Engineer: The target is the cell division protein ZapA from Nitrososphaerota, possibly just one domain of it. The site spans helices and a loop, mixing aromatic and acidic side chains.

Target: MVTQSITVNGRNYTIILSEQTTMLVTRLRRLYNASYGDVESFDEISGAISSTINELRKHSINPEPREDDLDGVIQALLKLFEKKDANKS

Starting 89-residue minibinder: MTEEEKKEEIEKIREYLRKFAEFLKKEYVKKQELIAEAIEKIDKFTDEEVLEVMKKLKEAKKKNKNFSLNKMAKDSLEAMKDIIKKLRQ

This is the structural model for those sequences.
């Protein structure tokens, strides 16, 4: 199992670099791009964003992030997968 | 575009802003009192203020290609800052 350590607000978290984590990150990025300005779809899109965040918290990050670390952990996670996408060869 | 069509579009945008702030209140644990105030005051924004906030959020979206709860909350509160301050008086 491939993992990566990150530090947020002086606390260490382990990111699980699984196929599930890849899928969740991709879903989150897609939902974010879809979320601005569409009133008719926003309840569905925002609900999906919330669900995706919860799955990341429960399955992709150890320990579960503190509430005040959540955004920083998600940011580090997104940056990790941004680099992995660029290094596909 | 008729005056009635403009009013309907602006009210859709006002609803979007409210739903977006509600999503942030749910998912972003910081600045809860400021976000709650924003939710309360959005109904009191003028039509021009609603349009200006939406314009600022779309511009901020172009600069932020990755999902971030902190950036979404910060940009939203910044876009509404002067309007909310005026409404407190």
């Amino acid at each position: 199992m491939v993992t990566q350590s990150i530090t947020v607000n002086g606390r260490n978290y382990t990111i699980i670099l699984s196929e599930q984590t890849t899928m969740l990150v991709t879903r989150l990025r897609r939902l974010y791009n879809a979320s601005y300005g569409d009133v008719e779809s926003f309840d569905e899109i925002s609900g999906a964003i919330s669900s995706t965040i919860n799955e990341l918290r429960k399955h992709s990050i150890n320990p579960e992030p503190r509430e005040d670390d959540l955004d920083g952990v998600i940011q580090a996670l997104l940056k990790l997968f941004e680099k992995k996408d660029a290094n596909k060869s | 575009m008729t005056e009635e069509e403009k009013k309907e579009e602006i009210e859709k945008i006002r609803e979007y802003l409210r739903k977006f702030a509600e999503f942030l209140k749910k998912e972003y644990v910081k600045k809860q009192e400021l976000i709650a105030e924003a939710i309360e005051k959005i109904d009191k924004f003028t039509d021009e203020e609603v349009l200006e906030v939406m314009k600022k959020l779309k511009e901020a979206k172009k600069k932020n290609k990755n999902f971030s709860l902190n950036k979404m909350a910060k940009d939203s509160l910044e876009a509404m800052k002067d309007i909310i301050k005026k409404l407190r008086q």

Analyst: All structures and outcomes here are predicted rather than measured. Each round mutates the template, meaning the best binder so far.

Engineer: Round 1 tries K12E, K19P and L57M. What happens?

Analyst: Binder Lys19 lies against target Phe42 and forms a salt bridge with Asp43, while binder Lys12 and Leu57 only graze the site. The variant scores far below the template, with no reliable pose. Proline probably disrupts helix 1, and glutamate may repel target Glu40, but neither is tested alone.

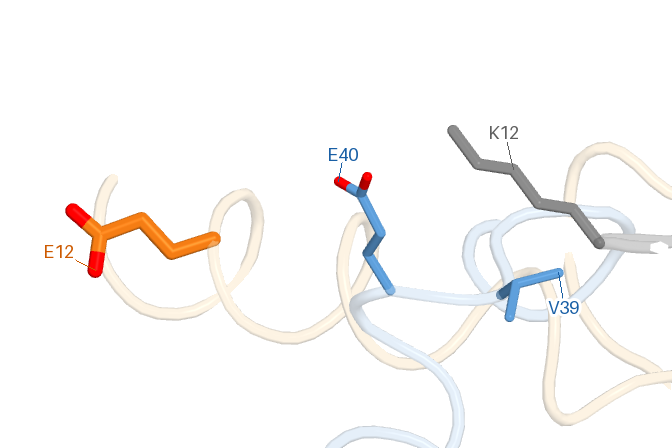
K12E overlaid on the template's pose near Val39 and Glu40, with the old side chain gray, the new orange and target residues blue. Only one of the repeated predictions is pictured each time, with dashes for its possible hydrogen bonds; the discussion ignores those that don't recur across predictions.

Engineer: What about Y16R, K19R and L69A?

Analyst: Binder Tyr16 covers target Gly37, Val39 and Phe42, Lys19 pairs with target Asp43, and Leu69's backbone hydrogen-bonds to target Asp71. This set is predicted to weaken binding greatly. No dependable pose emerges; arginine may suit the nonpolar patch beneath Tyr16 poorly.

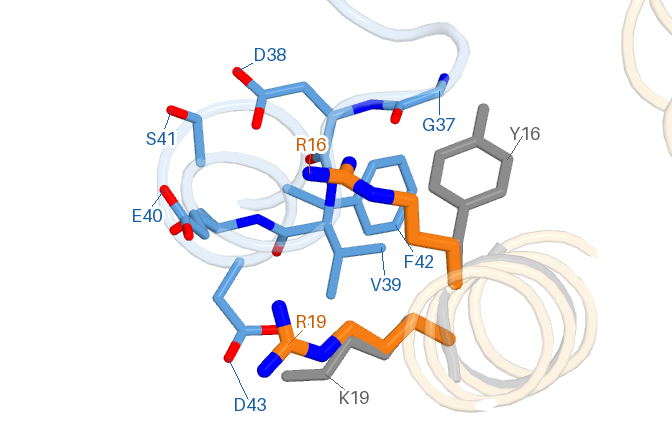
Y16R and K19R overlaid on the template's pose near target Val39, Phe42 and Asp43.

Engineer: And Y16F alone?

Analyst: Besides packing, binder Tyr16 hydrogen-bonds to the target backbone at Ser35 and Gly37. Phenylalanine comes out ahead in the prediction and enters the template. It gives up those bonds but still rests on target Val39 and Phe42, suggesting that the ring matters more than the hydroxyl, which is costly to pull away from water.

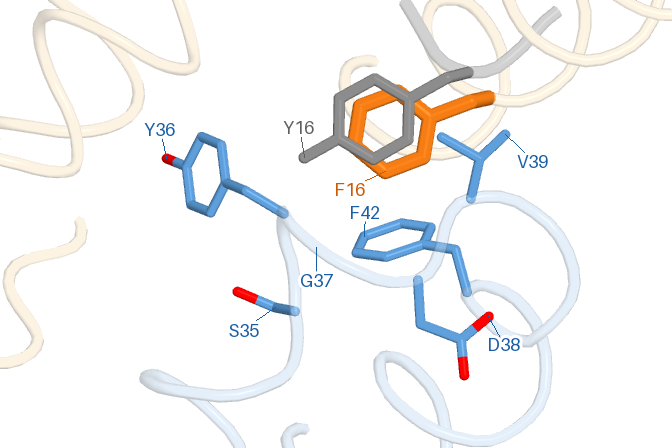
Y16F beside target Ser35, Gly37, Val39 and Phe42.

Engineer: Round 4 combines L57Y, S68T and M72I.

Analyst: Binder Leu57 and Met72 rest on target Tyr36 and Tyr32 respectively, and Ser68 brushes target Asp71 and Gln75. The combination scores far below the template. Its placement is uncertain, though added bulk or branching may fit badly against the tyrosines.

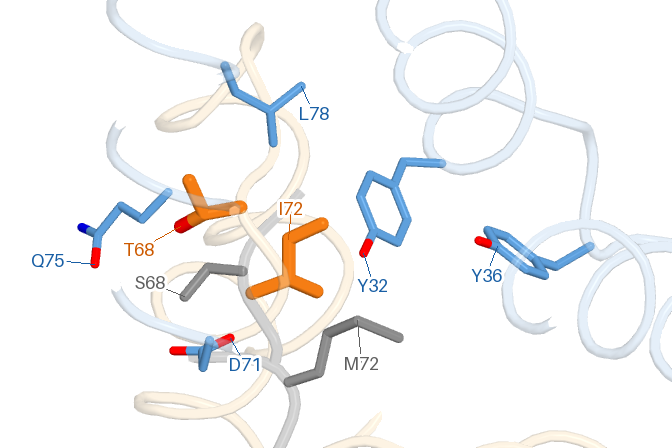
S68T and M72I near target Tyr32, Tyr36, Asp71 and Gln75.

Engineer: What does M72L do by itself?

Analyst: It replaces the methionine lying against target Tyr32, and is predicted to weaken binding sharply. There is no trustworthy pose to inspect. Both residues are hydrophobic, so shape is the likely issue: flexible, unbranched methionine may reach where leucine, and perhaps isoleucine, cannot.

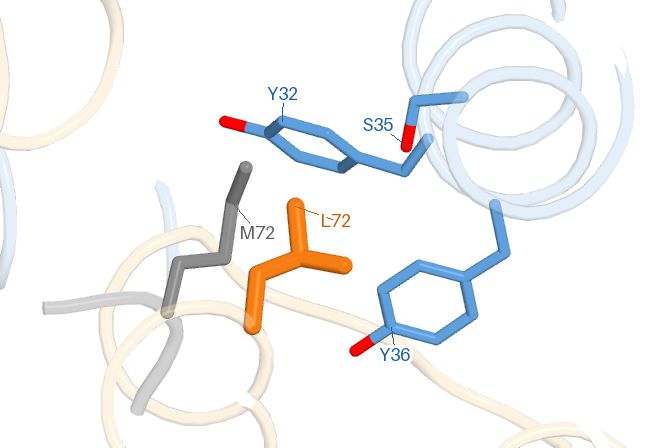
M72L near target Tyr32, Ser35 and Tyr36.

Engineer: Round 6 brings Y28K, M54F, N64Q and N66D.

Analyst: Binder Asn64 hydrogen-bonds through its backbone to target Tyr32; the other three make only glancing contacts. The variant scores above the template and replaces it. Lys28 forms a salt bridge with target Glu67, Phe54 settles on target Val39, and Gln64 merely skims Tyr32. Asp66 pairs with target Arg29 and touches Leu78, despite the target's negative Glu82 nearby. Charge pairing and nonpolar packing plausibly help, but no single mutation can take the credit.

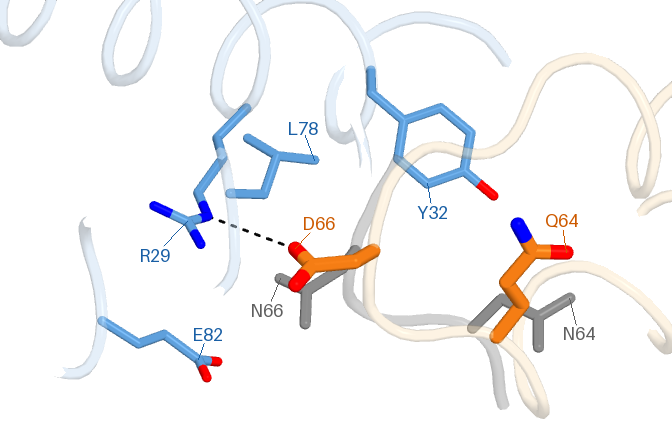
N66D and N64Q near target Arg29, Tyr32, Leu78 and Glu82.

Engineer: How do F20Q, K58Q and K71V fare?

Analyst: Binder Phe20 sits against target Tyr36 and Phe42, Lys58 has no consistent partner, and Lys71 grazes target Asp71. Together the mutations are predicted to strengthen binding, and all carry forward. Gln20 keeps the Phe42 contact and hydrogen-bonds to the target backbone at Ser35, while Gln58 bonds to it at Tyr36. Val71 hardly engages, and binder Asp66 loses its salt bridge. The glutamine amides may compensate by satisfying exposed backbone groups beside the target's loop.

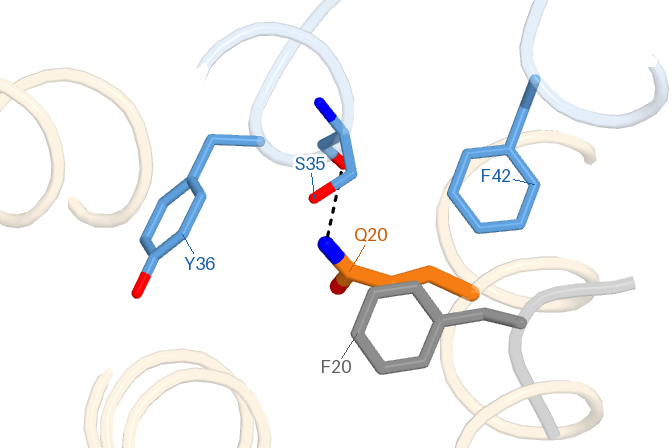
F20Q beside target Ser35, Tyr36 and Phe42.

Engineer: Round 8 tries K61L, S68H, N70F and D75M.

Analyst: All four original residues make hydrogen bonds: Lys61 to target Asn33, Ser68 and Asn70 to target Asp71, and Asp75 to target Tyr36. The variant comes out far behind in the prediction, without a convincing pose. Removing several polar partners at once is a plausible cause.

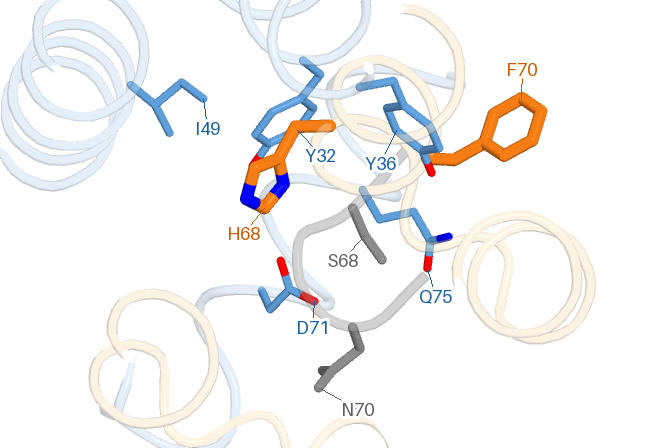
S68H and N70F overlaid on the template's pose near target Asp71 and Gln75.

Engineer: And the single mutation K65R?

Analyst: Binder Lys65, in a loop, only brushes target Glu82. Arginine scores far below it and leaves the pose unresolved. The charge is unchanged, and the contacts do not explain this result.

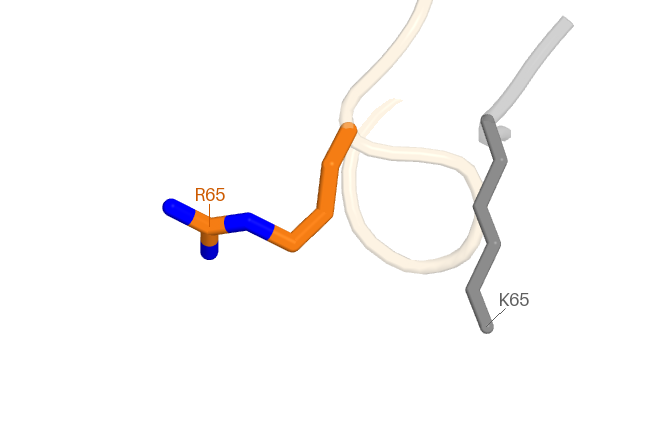
K65R overlaid on the template's pose, with no target residue close enough to draw.

Engineer: Next are F23Y, F67M and L69F.

Analyst: Binder Phe23 covers target Phe42, Ser46 and Ile49. Phe67 meets target Tyr32, Asn33 and Tyr36, and binder Leu69 also touches Tyr32. These mutations are predicted to weaken binding greatly. With no reliable pose, a buried hydroxyl, a lost ring and crowding all remain possible reasons.

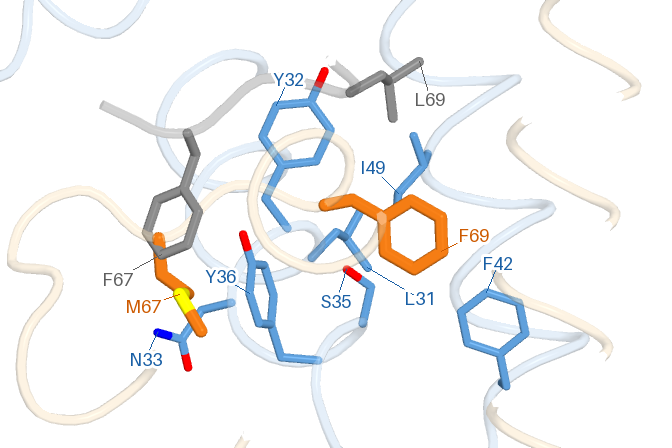
L69F and F67M overlaid on the template's pose near target Tyr32, Asn33 and Tyr36.

Engineer: What follows from F16K, E27N, N70D and M72H?

Analyst: Binder Phe16 spans target Ser35 through Val39, plus Phe42. Glu27 hydrogen-bonds to target Ser50 and Asn70 to target Asp71, while Met72 now lies on target Ser35 and Tyr36. The set scores far below the template and cannot be placed confidently. Lysine probably buries a charge, and aspartate may repel Asp71.

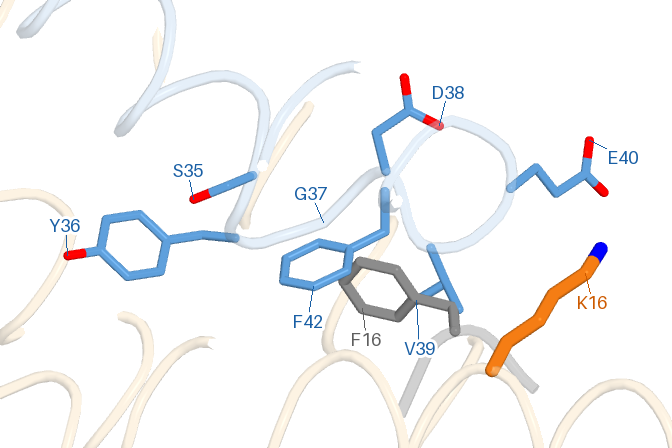
F16K near target Tyr36, Val39 and Phe42.

Engineer: Round 12 has F67L, L69V and D75R.

Analyst: Binder Phe67 and Leu69 share target Tyr32, and Asp75 bonds to target Tyr36. In the prediction this variant comes out far behind, with no settled pose. Smaller side chains may leave gaps, and arginine cannot accept a hydrogen bond as aspartate does.

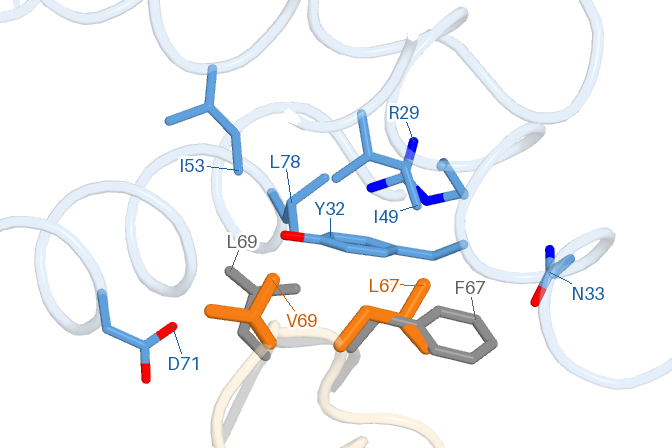
F67L and L69V near target Tyr32, Asn33 and Asp71.

Engineer: How about L57R, K61V, L69H and M72G?

Analyst: Binder Leu57, Lys61 and Met72 surround target Tyr36, while Leu69 touches target Tyr32. The changes are predicted to weaken binding severely. New contacts are uncertain, but the tyrosines probably lose much of their nonpolar cover.

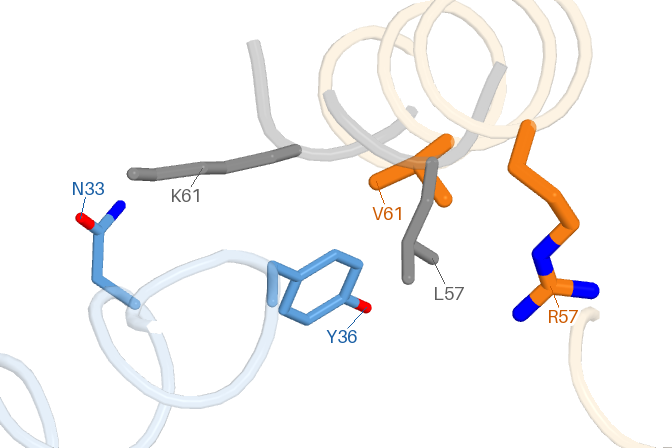
L57R and K61V overlaid on the template's pose near target Asn33 and Tyr36.

Engineer: Round 14 tries K28L, F54Y, F67Y and D75N.

Analyst: Binder Lys28 pairs with target Glu67, Phe54 covers target Gly37 and Val39, and binder Phe67 and Asp75 both meet target Tyr36. The result scores far below the template, lacking a credible pose. Leucine cannot keep the salt bridge, which may contribute, though the effects cannot be separated.

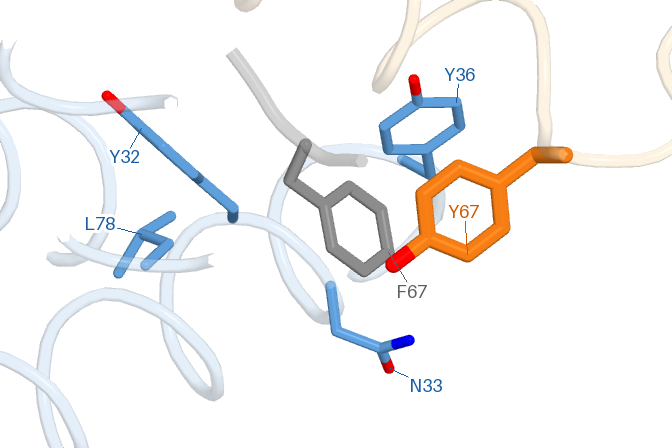
F67Y overlaid on the template's pose near target Tyr32, Asn33 and Tyr36.

Engineer: And F67Y with K19R and K61S?

Analyst: Binder Lys19 pairs with target Asp43, while Lys61 and Phe67 both contact target Asn33 and Tyr36. This variant scores about level with the template, which stays. Arg19 keeps the salt bridge, Ser61 keeps a hydrogen bond to Asn33, and Tyr67 retains its packing while bonding to Asn33 and reaching target Arg29. Preserved interactions probably explain the tie, hinting that K19R and F67Y were not themselves the trouble in rounds 2 and 14.

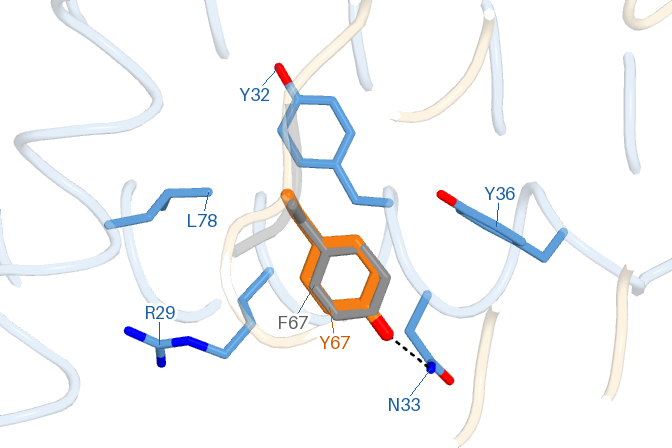
F67Y beside target Arg29, Tyr32, Asn33 and Tyr36.

Engineer: Round 16 combines Q58W, K61F, S68L and L69Y.

Analyst: Binder Gln58 and Lys61 hydrogen-bond to target Tyr36 and Asn33 respectively; Ser68 and Leu69's backbone bond to target Asp71. The combination comes out far behind in the prediction. No clear pose remains, perhaps because bulky replacements remove polar partners and crowd the interface.

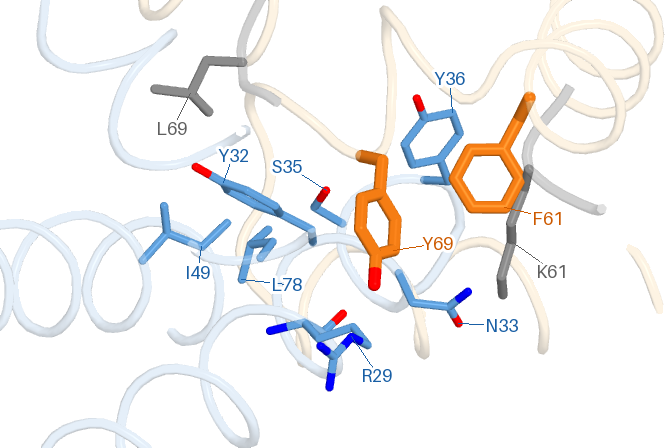
L69Y and K61F overlaid on the template's pose near target Tyr32, Asn33 and Tyr36.

Engineer: What about F16L, Q20L, Q58M and D66Y?

Analyst: Binder Phe16 covers the target's loop, both glutamines bond to the adjacent target backbone, and Asp66 contacts target Gln75 and Lys79. This set is predicted to weaken binding greatly, with no dependable pose. Losing the ring and both amides may loosen the hold on that loop.

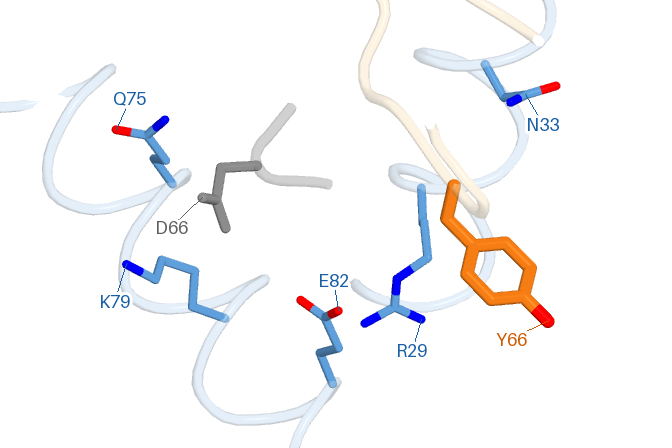
D66Y overlaid on the template's pose near target Gln75, Lys79 and Glu82.

Engineer: Which design is best overall?

Analyst: The round 7 template, which scores far above the start and has a confidently predicted interface. It carries Y16F, F20Q, Y28K, M54F, K58Q, N64Q, N66D and K71V.

Final design: MTEEEKKEEIEKIREFLRKQAEFLKKEKVKKQELIAEAIEKIDKFTDEEVLEVFKKLQEAKKKQKDFSLNVMAKDSLEAMKDIIKKLRQ

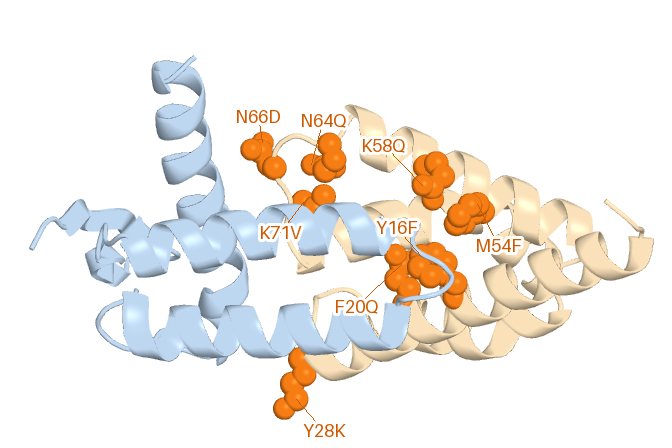
The final complex, with the target pale blue, the binder pale orange and side chains that differ from the start as orange spheres.

Engineer: So what does this target want from a binder?

Analyst: The predictions favor phenylalanines at binder positions 16, 23 and 54 over the target's Val39, Phe42 and Ile49, although only position 16 is tested alone. Around target Tyr32 and Tyr36, they favor leucines at binder positions 57 and 69, an aromatic ring at 67 and methionine at 72.

The favored polar contacts are binder Gln20 and Gln58 to the target backbone, Ser68 and Asn70 to target Asp71, and Asp75 to target Tyr36. Positive residues at binder positions 19 and 28 complement target Asp43 and Glu67, and a hydrogen-bonding side chain at 61 suits target Asn33.

Mostly from grouped mutations, the predictions argue against proline in helix 1, charge at position 16 and bulky hydrophobic replacements for polar contacts. Even conservative swaps need checking, since M72L and K65R each score far below their templates.